A phenylalanine in a target loop, right beside a proline, sits at the centre of this binding site. The target is a 4Fe-4S ferredoxin-type domain-containing protein from Sutterellaceae, and its partner is a 63-residue minibinder. Nothing here is measured in a lab: the structures and each mutant's effect are computed predictions.

Target sequence: MENHKKLAHLLDVTQCVGCSACIVACAQTNYPDMLNAENTGWESLPANIRRVSAELARRPVELLVQCQQCENAPCITVCPFGANSHDPETGQVKTDPSRCVGCGYCVTACPYDARWMHPKTGLPVKCMGKGCESLLKAGKDPACVAACPASARAFGDINDPSSAISQRLQHGRSERLMPQKGTRPNFFVVVNK

Starting binder: GSLSNKTPEGRREARRLSRQIRALAARLPGVSMDKLDVMLAAMDPDQLEEVKRRIIRKLKELQ

Predicted complex (target, then binder):
């Protein structure tokens, strides 16, 4: 039997209160060595989640979003070095550091601004960070899901109809960001129930 | 000073750097020269210099 996971994120804007707990948890989990006492604000934290404004369900919303793990990923398409690819077991976009030269072209190509250049390694980084990869290997949720006080986030296999994320997608109306870009995101925004 | 691709000087420098980058990148395994050309055309000379340094560094790591 072939097993194909499709790991995805869910953000429920009807439950999200915009507190940025997910950003803090992402920074603490994935970039602890870049934190210092002189950081002056949540938006300056080294994190894979960003606050953006978008129109969903015909209204403006503030979202806390990260890499969309696109099925048709511009970061894969544009890389001449073959460094970016889909993980065949999970569908997540991965970067092979042995192939990557650190040119930053994939950062420029992402329409979601979900990638950035790590200042010490010179490599592009995004969700799922290495700290969260370790959590997943230990059978735990990503830091942003675990930290959300409103339970507005979920993560899991959307090819498994019994997974919590699949059940939440069935019980609400969801949208994807920038559907006209044709990227086919695996990040779902629940806009009502 | 940064050079812009909007000036003749910047365009000449970008062509020079792109030729050098293509020669270096051809020595890396698995490089798509078609995608490389698209990438290089989107870059100014300062970005091209950084790409060149990065490819040289990568070639040294593979020795």
């Amino acid at each position: 039997m072939e097993n194909h996971k499709k790991l995805a994120h869910l953000l429920d804007v009807t439950q999200c209160v915009g507190c940025s707990a997910c950003i803090v948890a992402c920074a603490q989990t994935n970039y602890p060595d870049m934190l210092n006492a002189e950081n002056t604000g949540w938006e300056s934290l080294p994190a894979n989640i960003r606050r953006v404004s978008a129109e969903l369900a015909r209204r403006p919303v503030e979202l806390l979003v990260q890499c969309q793990q696109c099925e048709n990923a511009p970061c894969i398409t544009v890389c001449p070095f073959g460094a970016n690819s889909h993980d065949p077991e999970t569908g997540q976009v991965k970067t092979d550091p042995s192939r990557c030269v650190g040119c930053g072209y994939c950062v420029t190509a992402c329409p979601y601004d979900a990638r950035w250049m790590h200042p010490k390694t010179g490599l592009p980084v995004k969700c799922m960070g290495k700290g969260c990869e370790s959590l997943l290997k230990a059978g735990k949720d990503p830091a942003c899901v675990a930290a959300c006080p409103a339970s507005a986030r979920a993560f899991g296999d959307i090819n498994d109809p019994s997974s919590a994320i699949s059940q939440r997608l069935q019980h609400g109306r969801s949208e994807r960001l920038m559907p006209q870009k044709g990227t086919r995101p695996n990040f779902f925004v629940v806009v009502n129930k | 000073g940064s050079l812009s691709n909007k000036t003749p000087e910047g365009r000449r420098e970008a062509r020079r750097l792109s030729r050098q980058i293509r020669a270096l990148a051809a020595r890396l395994p698995g490089v798509s020269m078609d995608k490389l050309d698209v990438m290089l055309a989107a870059m100014d000379p300062d970005q091209l210099e950084e790409v060149k340094r990065r490819i040289i560094r990568k070639l040294k790591e593979l020795q």

Initially, the binder's Leu28, Val31, Leu36, Met39 and Ile55 surround that phenylalanine, Phe81. Binder helix 2 covers the target's Pro80, while helix 3 lies along the target loop carrying Val101. Throughout, residues numbered above 63 are the target's, and the rest are the binder's.

## Mutant 1: R54L

R54L is predicted to strengthen binding greatly. Arg54, on helix 3, rests against the target's Val101 and Gly102, whereas leucine meets Val101 and Cys103. This nonpolar patch probably suits a hydrocarbon better than a charged group. The gain comes despite Leu36 losing contact with Phe81 and Lys58 losing its hydrogen bond to the Ser98 backbone. R54L is carried forward.

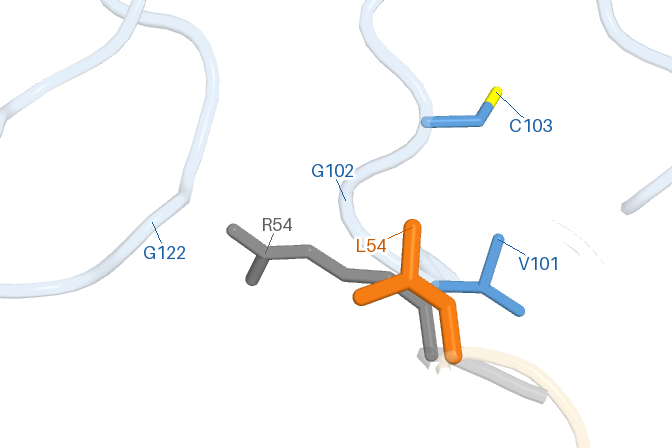
R54L, with the old side chain gray, the new one orange, and target residues Val101, Gly102, Cys103 and Gly122 blue. Only one of the repeated predictions is pictured each time, with dashes for its possible hydrogen bonds; the description keeps to bonds found in a majority of the models.

## Mutant 2: M39I

M39I is predicted to weaken binding sharply against the best design so far. Met39 reaches from helix 2 to the target's Pro80, Phe81 and Tyr105; with isoleucine, the binder cannot be placed reliably. Both are hydrophobic, so methionine's length and flexibility are the likely difference.

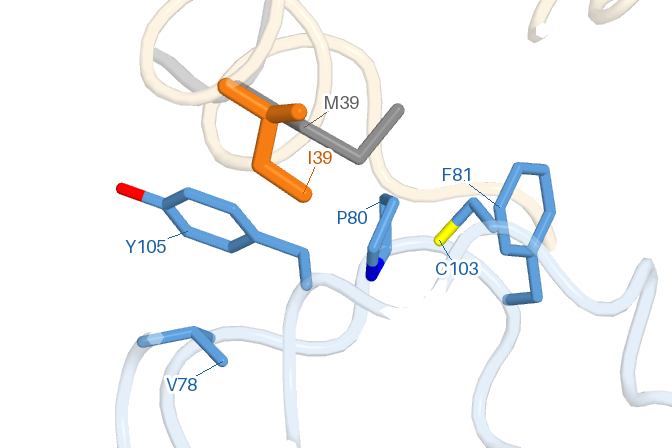
M39I beside target residues Pro80, Phe81 and Tyr105.

## Mutant 3: S32Q+L54I+L62G

Predicted binding weakens greatly with S32Q+L54I+L62G. Beforehand, Ser32 in the binder's loop forms a backbone-to-backbone hydrogen bond with Pro80, Leu54 covers Val101 and Cys103, and Leu62 grazes Ser98. The mutant has no dependable bound arrangement, so the cause cannot be singled out.

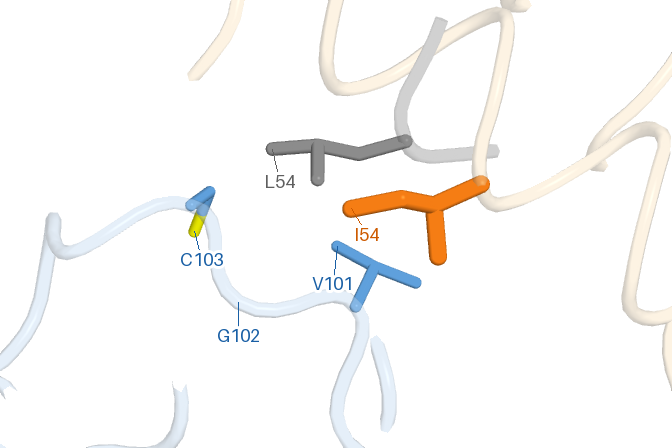
L54I with the target's Val101, Gly102 and Cys103.

## Mutant 4: L54S

L54S is expected to weaken binding severely, and how the binder docks becomes uncertain. Small, polar serine presumably cannot cover the target's Val101 and Cys103 as leucine does.

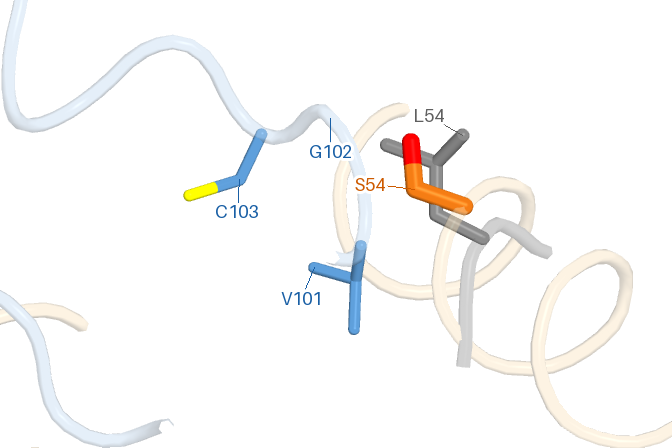
L54S near target residues Val101, Gly102 and Cys103.

## Mutant 5: E13L+G30N+L54R

Together, E13L+G30N+L54R are predicted to weaken binding greatly, leaving no trustworthy complex. Glu13 on helix 1 has no lasting target contact, and Gly30 only brushes Pro80, Phe81 and Arg99. Restoring Arg54 undoes the earlier gain, but the starting design docks with that arginine, so one or both other mutations probably contribute.

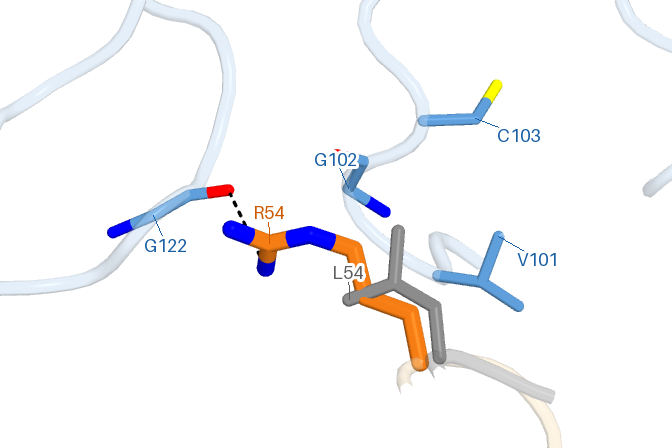
L54R alongside the target's Val101, Gly102, Cys103 and Gly122.

## Mutant 6: A42T+Q47E

A42T+Q47E is predicted to strengthen binding. On helix 2, Thr42 lightly touches the target's Tyr105, where alanine has no consistent contact. Position 47 on helix 3 makes none with either side chain. These contacts hardly explain the gain, and both mutations join R54L in the best design so far.

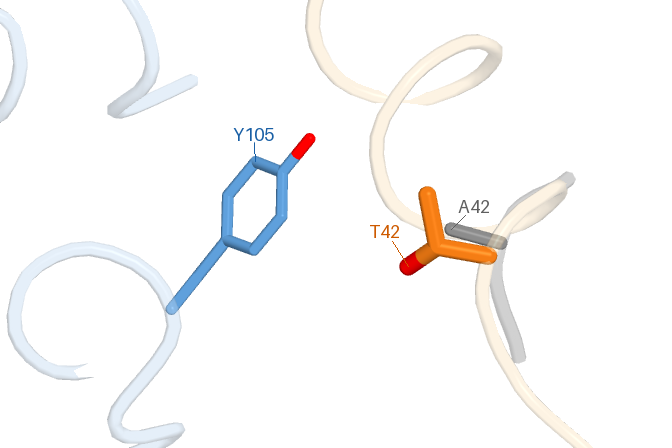
A42T next to the target's Tyr105.

## Mutant 7: S32V+K35F

With S32V+K35F, modelled binding weakens greatly. Val32 retains the backbone hydrogen bond to Pro80. Lys35 on helix 2 lies against Thr77 and Pro80 and bonds to the Thr77 backbone, while phenylalanine keeps only the Pro80 contact. The rigid ring or the branched valine may fit poorly, but their effects cannot be separated.

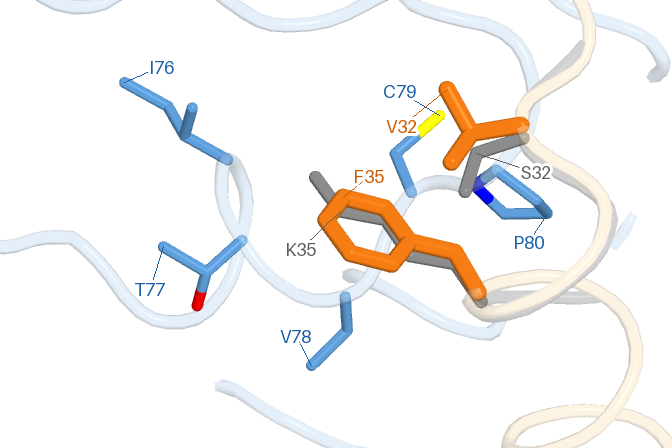
S32V+K35F with the target stretch from Ile76 to Pro80.

## Mutant 8: K60E

K60E is predicted to leave binding essentially unchanged. Neither side chain at this helix 3 position steadily engages the target, which may be why reversing the charge matters little. Lys60 stays.

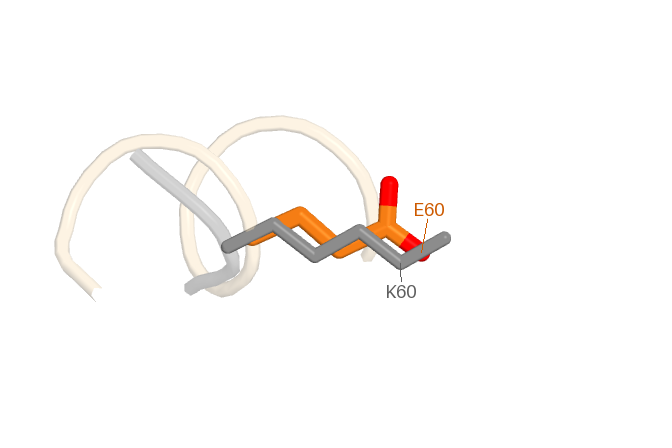
K60E, with no target residue near enough to draw.

## Mutant 9: S32F+L36W

S32F+L36W is predicted to weaken binding drastically. Ser32 and Leu36 both meet the target's Pro80, through backbone and side chain respectively. With large aromatics in their place, no convincing complex emerges, possibly because they crowd the proline.

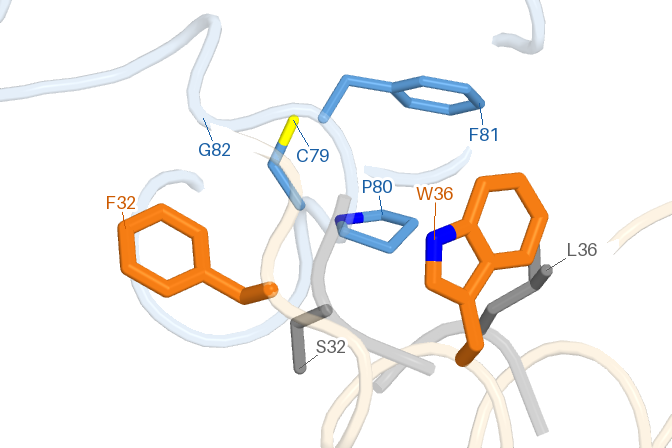
S32F+L36W around target residues Cys79, Pro80, Phe81 and Gly82.

## Mutant 10: P29H+L54I

P29H+L54I is expected to weaken binding. The backbone of Pro29, in the binder's loop, hydrogen-bonds to the target's Arg99, which histidine merely skims. Ile54 keeps Val101 but trades Cys103 for Gly102, and Lys35 no longer rests against Thr77. Either the lost bond or isoleucine's different branching could be responsible.

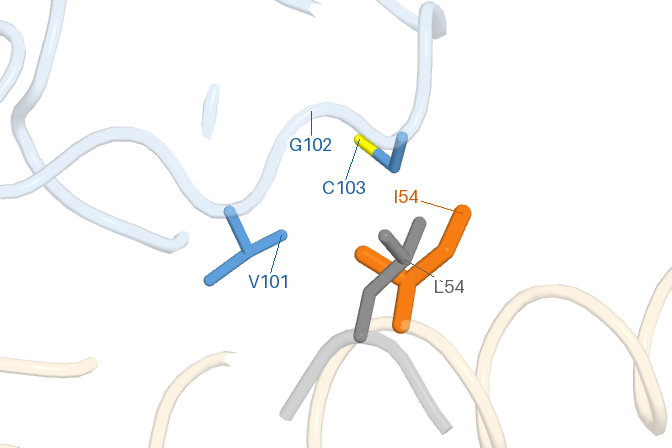
L54I beside target residues Val101, Gly102 and Cys103.

## Mutant 11: K35F+L54N

Computed binding weakens greatly with K35F+L54N, and the binder's placement is unresolved. The mutations remove the lysine that meets Thr77 and Pro80 and put a polar amide where leucine covers Val101 and Cys103. The latter echoes L54S, though K35F may share the blame.

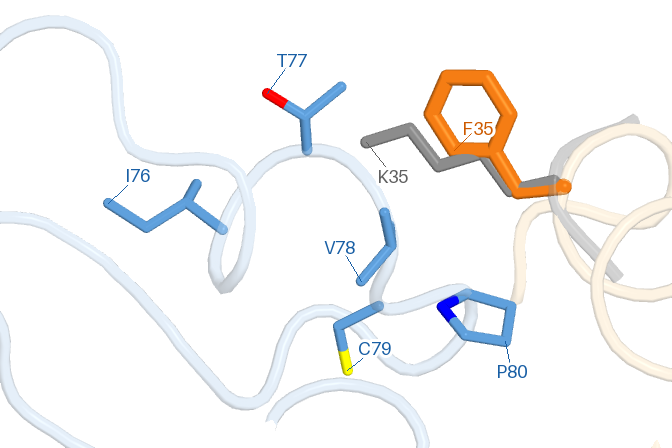
K35F with target residues Ile76 through Pro80.

## Mutant 12: L28M+L36F

L28M+L36F is predicted to weaken binding by a wide margin. Met28 contacts the target's Phe81 as leucine does, and Phe36 reaches Phe81 in addition to Pro80. The contacts do not account for the loss: touching more of the target need not mean fitting it better.

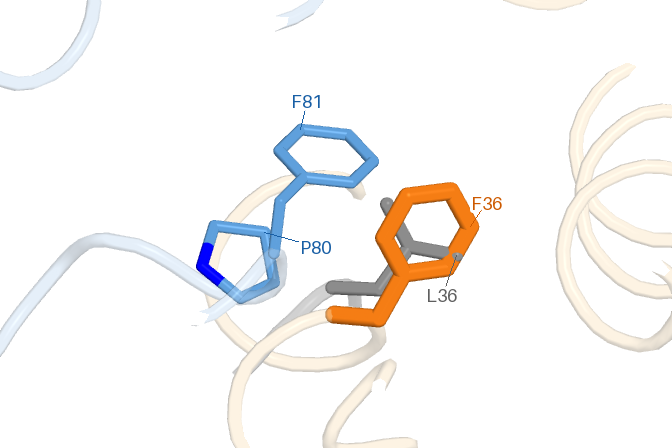
L36F next to the target's Pro80 and Phe81.

## Mutant 13: S32Y+K35S+L54Y

S32Y+K35S+L54Y greatly weakens predicted binding. Tyr32 keeps the backbone bond and adds packing against Pro80 and Gly82, while Tyr54 adds Gly102 to leucine's partners. Ser35 still meets Pro80 but lets go of Thr77. The tyrosines may be too bulky, or the serine too small.

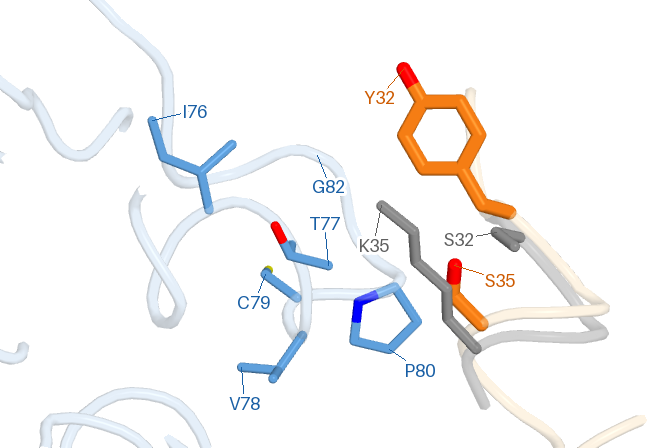
S32Y+K35S near target residues Thr77, Pro80 and Gly82.

## Mutant 14: S4P+D34E+K35L

S4P+D34E+K35L is predicted to strengthen binding. Positions 4, in a loop, and 34, on helix 2, have no persistent target contact before or after. Leu35 keeps Pro80 while giving up lysine's packing and hydrogen bond with Thr77, so that bond appears dispensable. Leucine may suit the nonpolar proline ring, but its effect is not isolated. All three mutations enter the best design so far.

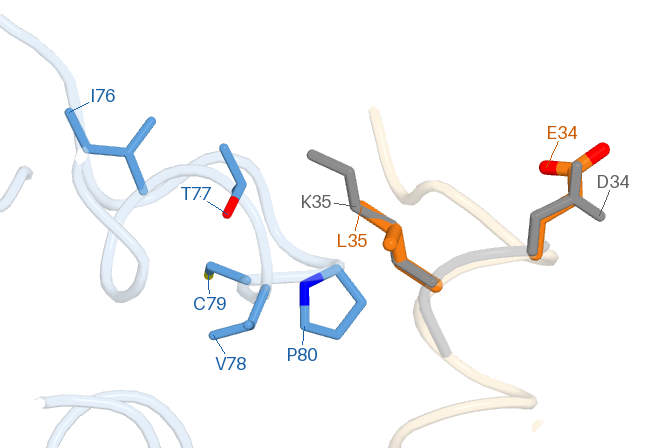
D34E+K35L beside the target segment from Ile76 to Pro80.

## Mutant 15: S32A+V51D+L62F

S32A+V51D+L62F is expected to weaken binding steeply, with no reliable docking. Beforehand, Ser32 bonds to Pro80, while Val51 and Leu62 on helix 3 graze Cys103 and Ser98 respectively. A charged aspartate beside the nonpolar Cys103 patch is one plausible cause.

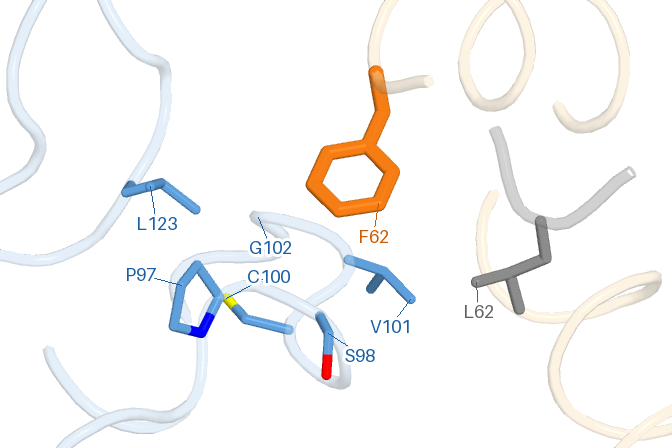
L62F, overlaid on the earlier design's pose, with target residues including Pro97, Ser98 and Val101.

## Mutant 16: V31G+S32F

For V31G+S32F, the prediction is greatly weakened binding and no well-defined complex. Glycine removes the side chain that meets the target's Phe81 and may loosen the loop that bonds to Pro80. Phe32 adds bulk there, so either mutation could matter.

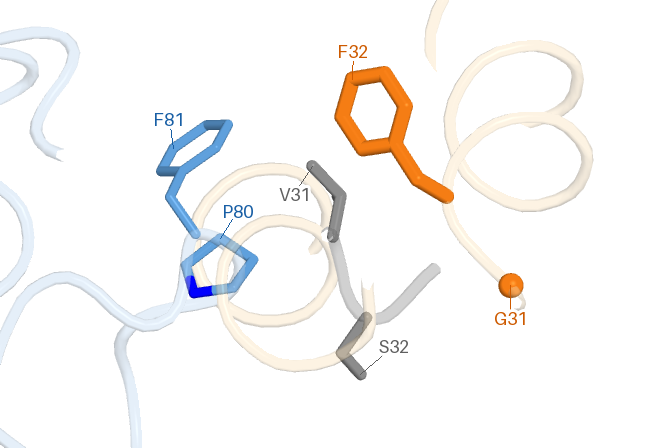
V31G+S32F, overlaid on the earlier design's pose, with the target's Pro80 and Phe81.

## Mutant 17: V31K

V31K is predicted to weaken binding. Valine sits against the target's Phe81, whereas lysine makes only glancing contact with Pro80 and Phe81. The aromatic ring seems to prefer a compact, nonpolar neighbour to a long, charged one.

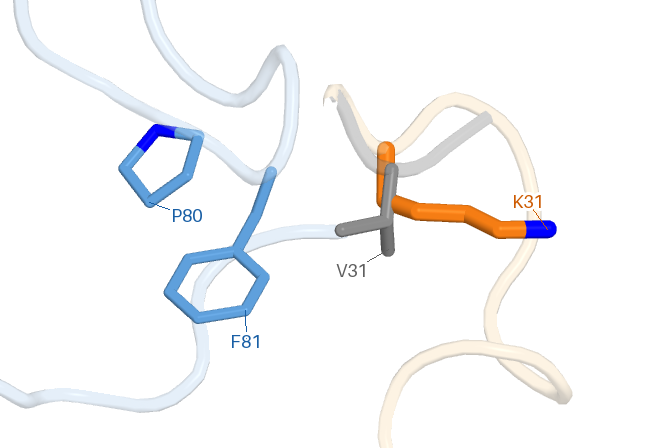
V31K beside target residues Pro80 and Phe81.

## Mutant 18: S32D+L54R+K60R

Modelled binding weakens with S32D+L54R+K60R. Asp32 preserves the backbone bond to Pro80, and position 60 remains off the interface. Arg54 keeps Val101, swaps Cys103 for Gly102, and hydrogen-bonds to the Gly102 and Gly122 backbones. Those bonds may not repay the loss of leucine's packing, although Asp32 could also contribute.

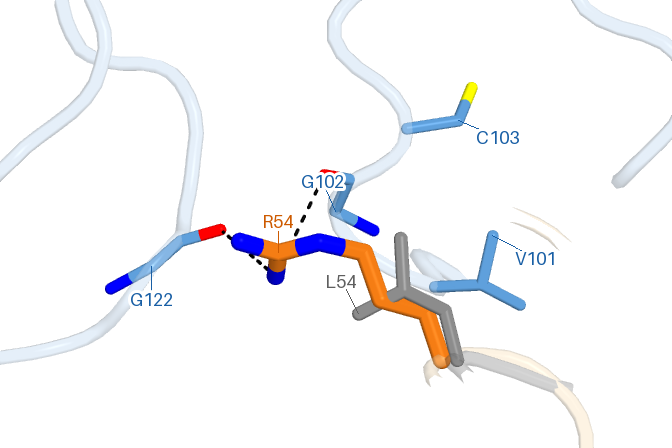
L54R with target residues Val101, Gly102, Cys103 and Gly122.

## What this target wants

The best design overall is mutant 14, carrying S4P+D34E+K35L+A42T+Q47E+R54L. Its interface is confidently modelled, and it is predicted to bind far more strongly than the starting design.

Final binder: GSLPNKTPEGRREARRLSRQIRALAARLPGVSMELLDVMLATMDPDELEEVKRLIIRKLKELQ

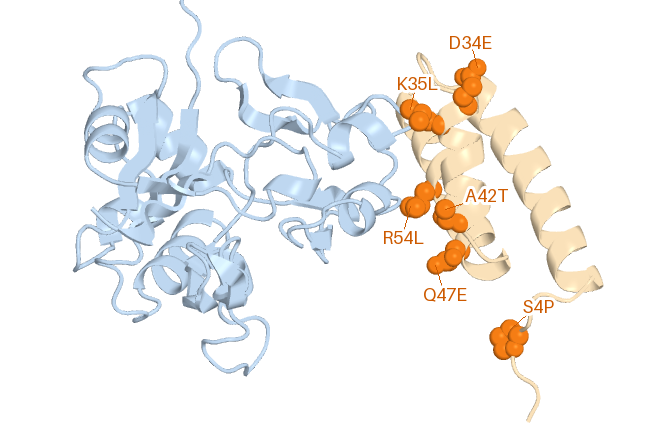
The final complex, with the target pale blue, the binder pale orange and side chains that differ from the start as orange spheres.

The predictions favor closely fitting nonpolar side chains over the target's loops. The clearest case is binder Leu54 against Val101 and Cys103, where arginine and serine each fare much worse. The target's Phe81 is held by Leu28, Val31, Ile55 and the flexible Met39, which also reaches Pro80, Cys103 and Tyr105. Leu35 and Leu36 cover Pro80.

Hydrogen bonds border this core: the binder's Pro29 backbone to Arg99, its Ser32 backbone to Pro80, and Lys58 to the Pro97 and Cys100 backbones. Thr42 with Glu47, and Pro4 with Glu34 and Leu35, are favored only as groups.

The predictions argue against polar residues at binder position 54, isoleucine at 39 and lysine at 31. Aromatics at 35 or 36 and replacements for Ser32 also look risky, though they appear only in combinations. Choose side chains for shape first, since extra contacts alone do not ensure stronger predicted binding.